The target is an archaeal protein with a small heat shock protein (SHSP) domain: MAKTTKSELPEVLPEVCVNHDKEKYHIEIELPGVKKEDIDLEVGEDSLCIRAPREDAVYTACYSLAHSVDTGDVSARFDNGLLTVKAAFKHPIRVGVKIPIE

The starting design is a 77-residue minibinder: GVVFYKNKIKPSDFEDPNIELLGVQPQEYSLESDDPNAPVELLIIYREGGMIVLVSVWVPKRKLERAIERYRRYLRQ

In silico complex, binder last:
Amino acid sequence: MAKTTKSELPEVLPEVCVNHDKEKYHIEIELPGVKKEDIDLEVGEDSLCIRAPREDAVYTACYSLAHSVDTGDVSARFDNGLLTVKAAFKHPIRVGVKIPIE
Amino acid sequence: GVVFYKNKIKPSDFEDPNIELLGVQPQEYSLESDDPNAPVELLIIYREGGMIVLVSVWVPKRKLERAIERYRRYLRQ
């Protein structure tokens, strides 16, 4: 009986593109060779963690987010090796300039 | 909420060998104004320990190009 499992497959960072507008993240994570059912995606108020095994490696990464997320308004879609995550901000961004008081 | 720009990081922070700058991305939504004083969001992406950290830096539009240059000097490669 030889247990030759690669239970400790090498961990690699996925390619990630992070964009957003004033109201939500739009995050694209490249996961070639991964099956949708094997993706473990967790989104917290200030974090996104992903674990997704493939044949010879495991994609694993945790991100500390710049803008807090409403965890009740997150969606994810996986198609053709691309995971797309849309996560609404807890507080939409208002772009303003601080005005000195004279 | 309301975002007022008081930046948490500066380019020289990446002289620290314990953090690795991964990316510098101006955020397109914040570039729409023609006002040179309009705040623009520059998304800084770096690795520290086992975490990838995204931090917003806000700069006036007129200073955006120089700010990008100052951060990008620390990209490895």

The site comprises two target strands, C17–H20 and C62–S64, and loop residues L13, D21, K22, L65–H67 and I93–G96. The binder's third strand pairs with target C62–A66 through backbone hydrogen bonds. Every structure and outcome here is computed rather than measured. Each variant is compared with the incumbent, the best design so far.

## Positions 25 and 55

What does Q25K+V55E do in the binder's first and third strands? It is predicted to be advantageous and becomes the incumbent. Q25 hydrogen-bonded to the backbone of target V18, whereas K25 only grazes C17 and V18. Position 55 brushes target A66 with either side chain. These contacts do not explain the gain, and neither change can be credited alone.

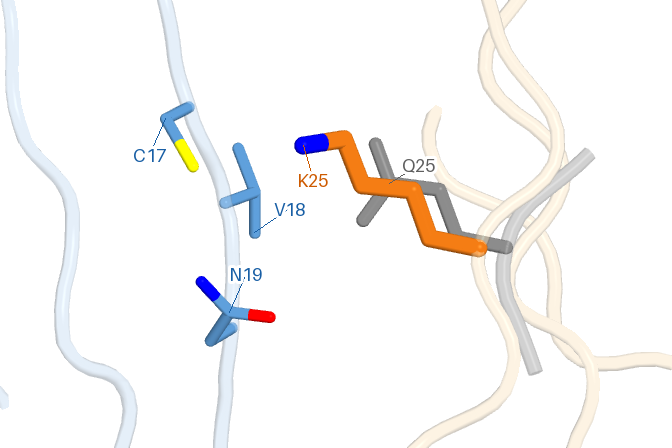
Q25K beside target C17, V18 and N19, with the old side chain gray, the new one orange and target residues blue. Throughout, dashed lines are the polar contacts of just the one model drawn; a bond that most other predictions lack is treated as absent in the text.

## Position 3

How does the loop change V3D fare? It ranks higher and is kept. V3 lay against target V95, while aspartate makes no lasting contact. Binder W58 now rests on target I93 and V95, so its large ring may be the better cover for that hydrophobic patch.

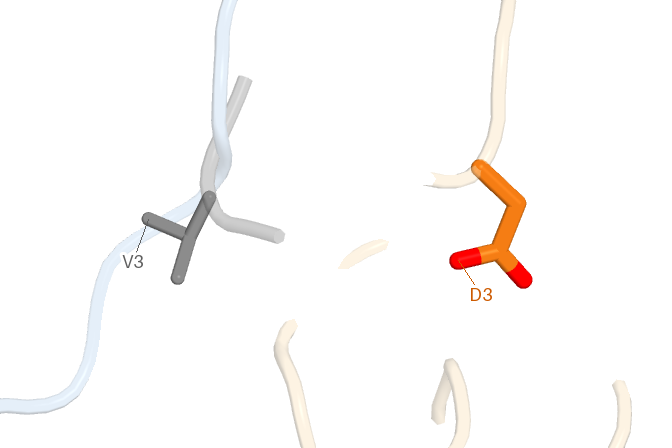
V3D, with the old binder laid onto the new pose and no target residue close enough to draw.

## Position 47

What follows from R47E in the second strand? A large predicted loss. R47 only skims target L13, yet with glutamate the binder cannot be placed reliably. So faint a contact explains little, but charge may matter, since target E11 and E15 flank L13 in sequence.

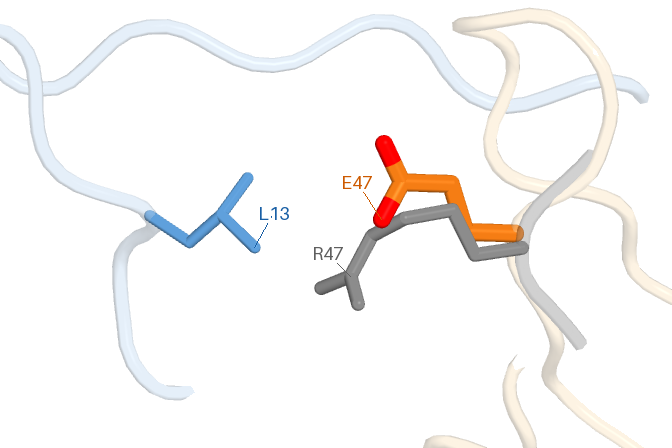
R47E near target L13.

## Position 2

Does V2M matter? It is predicted to be tolerated, and the incumbent stays. Neither side chain keeps hold of the target from this loop position.

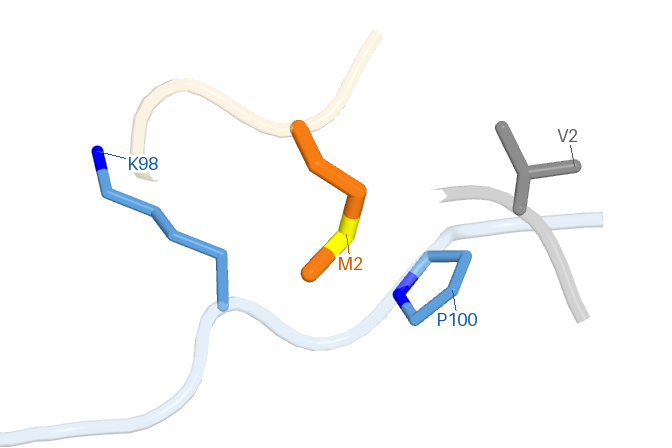
V2M with target K98 and P100, the old binder laid onto the new pose.

## Position 43

What about L43M in the second strand? It is computed to be favorable and is carried forward. Both side chains sit against target V18, but flexible methionine may fit more comfortably. Binder K25 also gains hydrogen bonds to target N19 and the V18 backbone, and binder L54 now meets target Y63.

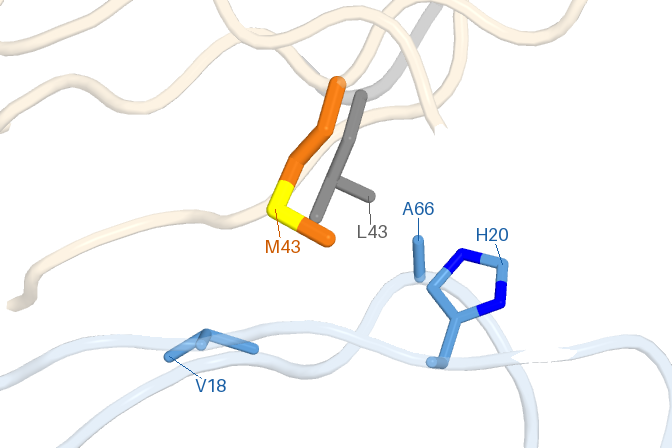
L43M among target V18, H20 and A66.

## Position 51

How does M51Q affect the third strand? The variant ranks lower and is dropped. M51 lies across target C62, Y63 and S64, which glutamine barely reaches, and binder L54 loses Y63. A polar amide probably covers this surface less well than a similarly sized nonpolar chain.

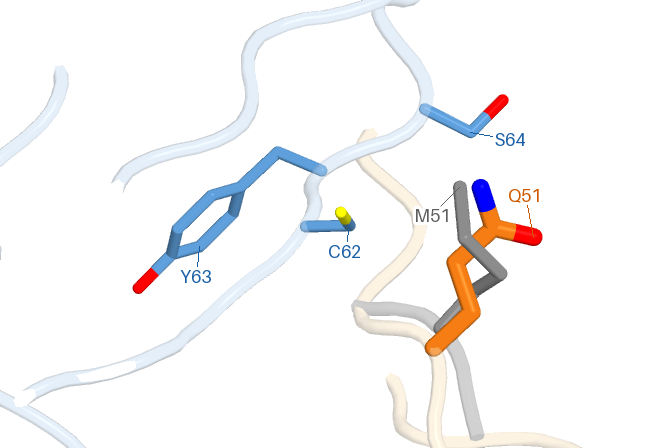
M51Q beside target C62, Y63 and S64.

## Positions 29 and 39

What comes of Y29Q+P39L, in a loop and the second strand? The pair is predicted to be severely damaging, leaving the binder's placement uncertain. Y29 spread over target H20, D21, K22 and I93, and P39 rested on target V95. Losing the broad ring is a plausible cause, though losing proline's rigidity may contribute.

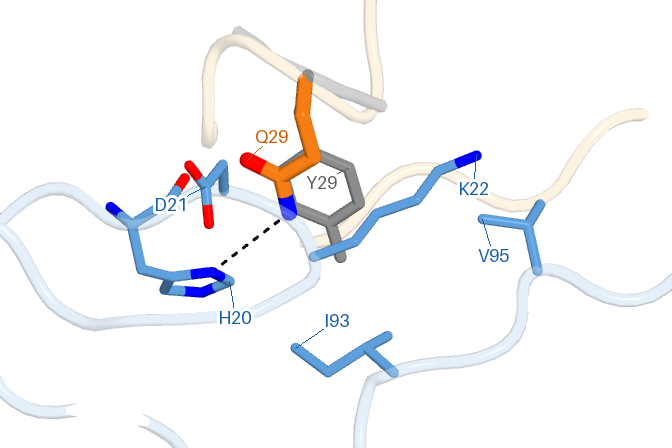
Y29Q with target H20, D21, K22, I93 and V95.

## Positions 29 and 52

And Y29S+I52T? It ranks far lower, with no dependable model of the complex. Serine is too small to span the target surface that Y29 covered. Binder I52 pairs its backbone with target C62 and S64 and leans on Y63, and threonine makes that side chain partly polar. Either change could be responsible.

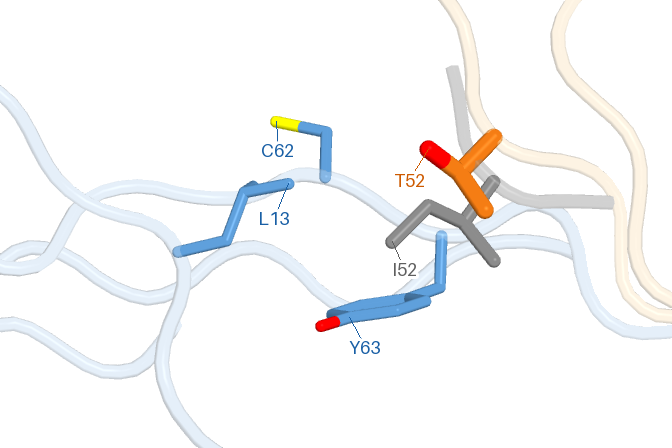
I52T near target L13, C62 and Y63.

## Position 47 again

What does R47E do now that the incumbent carries M43? Again it is computed to be strongly unfavorable, with no reliable docking. The light touch of R47 on target L13 still offers little explanation; arginine may contribute through charge or by supporting the binder's fold.

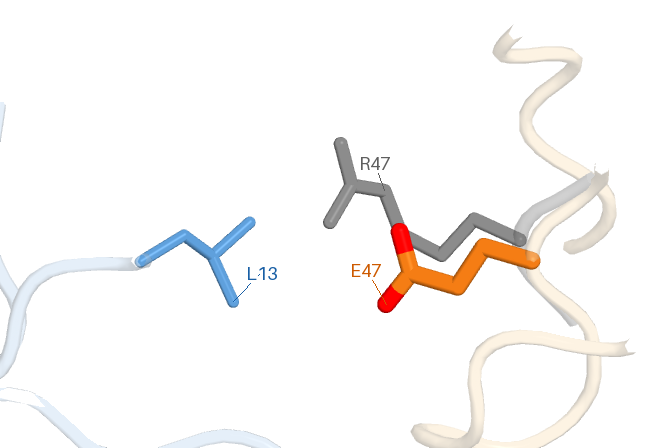
R47E alongside target L13.

## Position 41

How does the second-strand charge reversal E41K fare? It brings a large predicted loss, and the binder finds no convincing position. E41 hydrogen-bonds to target H20 and H67. A carboxylate can accept bonds from both histidines, whereas lysine's charged amine only donates, which probably undoes this anchor.

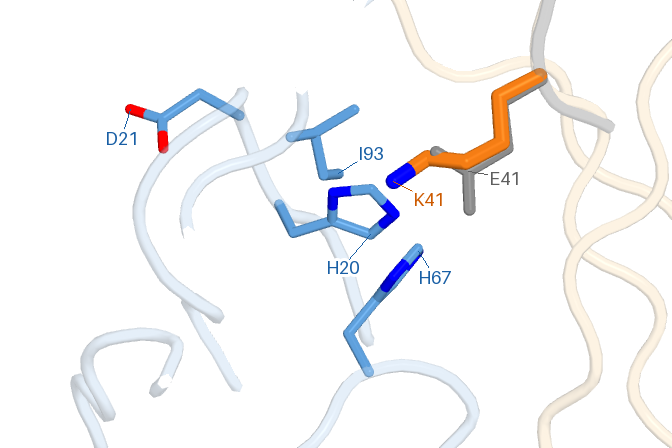
E41K with target H20, D21, H67 and I93, the variant laid onto the earlier design's pose.

## Positions 29 and 39 again

What happens with Y29F+P39I? It is computed to be unfavorable and is set aside. F29 keeps tyrosine's contacts with target H20, D21, K22 and I93. I39 gives up target V95 for packing and backbone pairing with G96. Binder Y5 and N37 gain hydrogen bonds to the target backbone at G96 and K98, and binder W58 reaches target H67.

These additions evidently do not compensate, perhaps for the missing hydroxyl or the lost V95 contact. The loss is milder than with Y29Q+P39L, which fits a preference for a ring at 29.

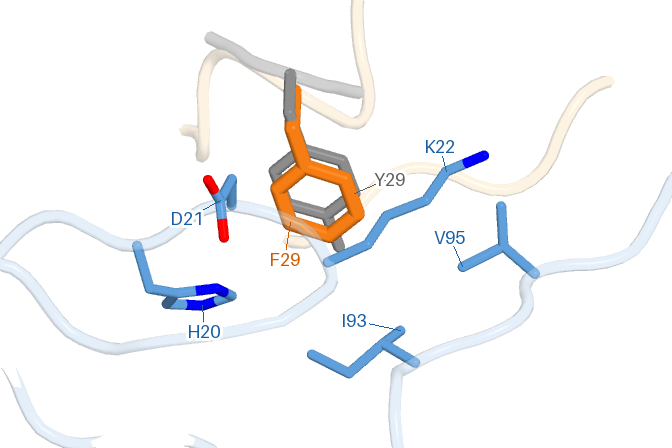
Y29F with target H20, D21, K22, I93 and V95.

## Positions 29 and 52 again

Where does Y29S+I52V rank? Far below the incumbent, with no trustworthy placement. Valine keeps the branched, nonpolar character that I52 presents to target Y63, so suspicion falls on the loss of the Y29 ring, though no variant isolates it.

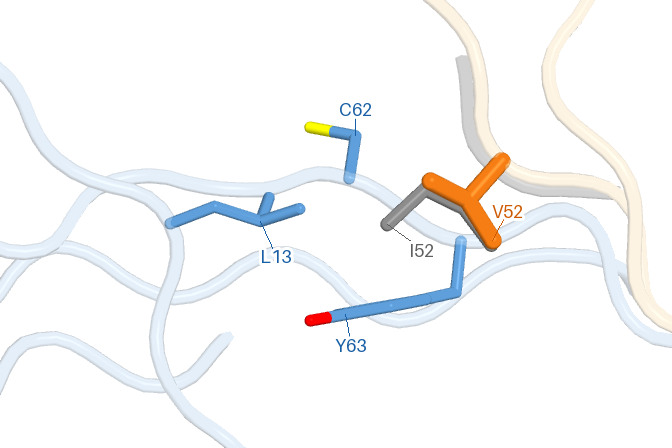
I52V near target L13, C62 and Y63.

## Position 1

What does G1V do at the binder's N terminus? It ranks about level and is not adopted. Glycine had no stable contact, while valine pairs its backbone with target R94 and touches K98. Contacts from a presumably mobile chain end seem to add little.

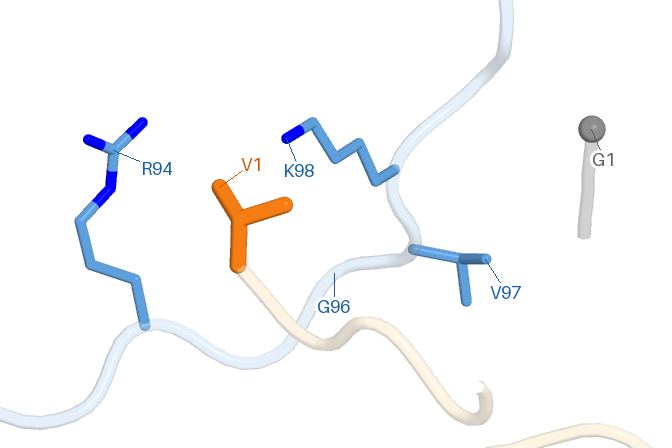
G1V with target R94, G96, V97 and K98, the old binder laid onto the new pose.

## Positions 27 and 55

How about Q27L+E55A, in a loop and the third strand? This is a predicted gain and the new incumbent. Q27 touched and hydrogen-bonded to target H20; leucine gives up the bond and lies against both N19 and H20. A55, like E55, only brushes target A66. Binder K25 loses its bond to N19, and binder L54 its contact with target L65. Nonpolar cover at 27 may outweigh these losses, but removing the charge at 55 could also help.

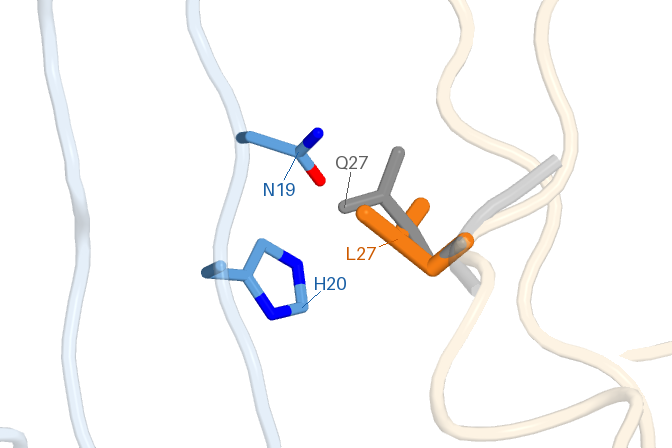
Q27L beside target N19 and H20.

## Positions 27 and 52

What results from L27A+I52W? The pair is predicted to be heavily damaging. Alanine scarcely reaches target N19 and H20. W52 keeps the backbone pairing and target Y63, and adds L13. Binder L54 trades Y63 for target Y25, while binder M43 loses target V18 and binder M51 loses target S64. The bulky ring may unsettle its neighbors, though the shortened side chain at 27 may share the blame.

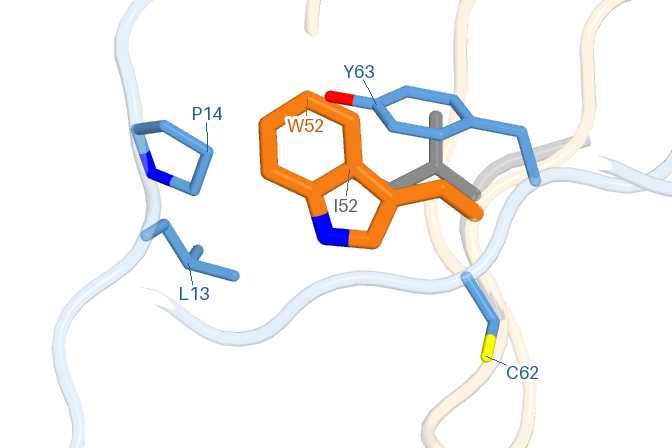
I52W among target L13, P14, C62 and Y63.

## Positions 1 and 54

What is the effect of G1R+L54Q? It is computed to be very unfavorable and is discarded. G1 grazed target R94 and G96, and arginine holds no contact. Q54 still meets target V18 and Y63 but loses leucine's backbone bonds to S64 and A66. A polar group in this hydrophobic spot probably loosens the strand pairing, although G1R is not tested alone.

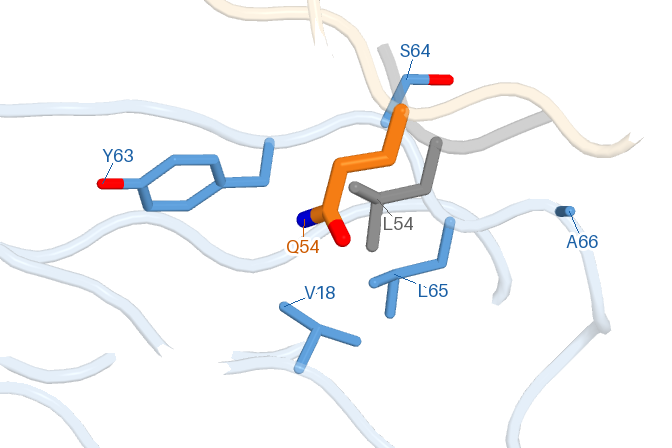
L54Q among target V18, Y63, S64, L65 and A66.

## What the target wants

The best design overall is the Q27L+E55A variant: GVDFYKNKIKPSDFEDPNIELLGVKPLEYSLESDDPNAPVELMIIYREGGMIVLASVWVPKRKLERAIERYRRYLRQ

It differs from the start by V3D+Q25K+Q27L+L43M+V55A, ranks far higher, and has a confidently predicted interface.

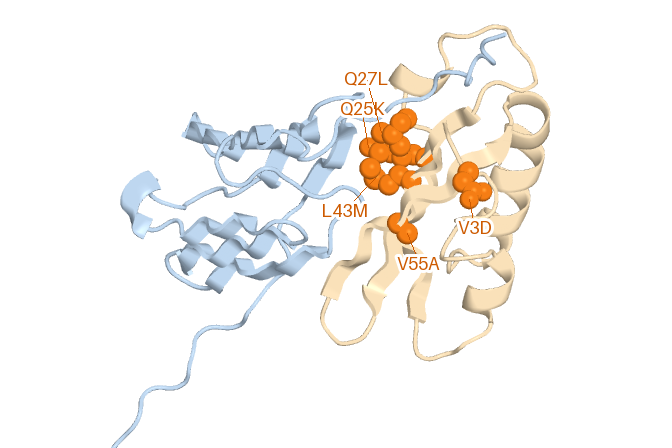
The final complex, with the target pale blue, the binder pale orange and side chains that differ from the start as orange spheres.

The predictions favor a binder strand paired through I52 and L54 with target C62, S64 and A66, backed by medium-sized nonpolar side chains: M51 and I52 against target Y63, M43 and L54 against V18. Around target H20, they favor a carboxylate at 41 that also reaches H67 and, on the evidence of paired changes, tyrosine at 29 and leucine at 27. Binder K25 bonds to the V18 backbone, while P39 and W58 cover target V95, with W58 extending to I93; aspartate is preferred to valine at 3.

They disfavor charge reversal at 41 or 47 and glutamine at 51. With less certainty about the individual change, they also disfavor losing the ring at 29, replacing P39, shrinking 27, tryptophan at 52 and glutamine at 54. Extra contacts at the binder's N terminus bring no predicted benefit.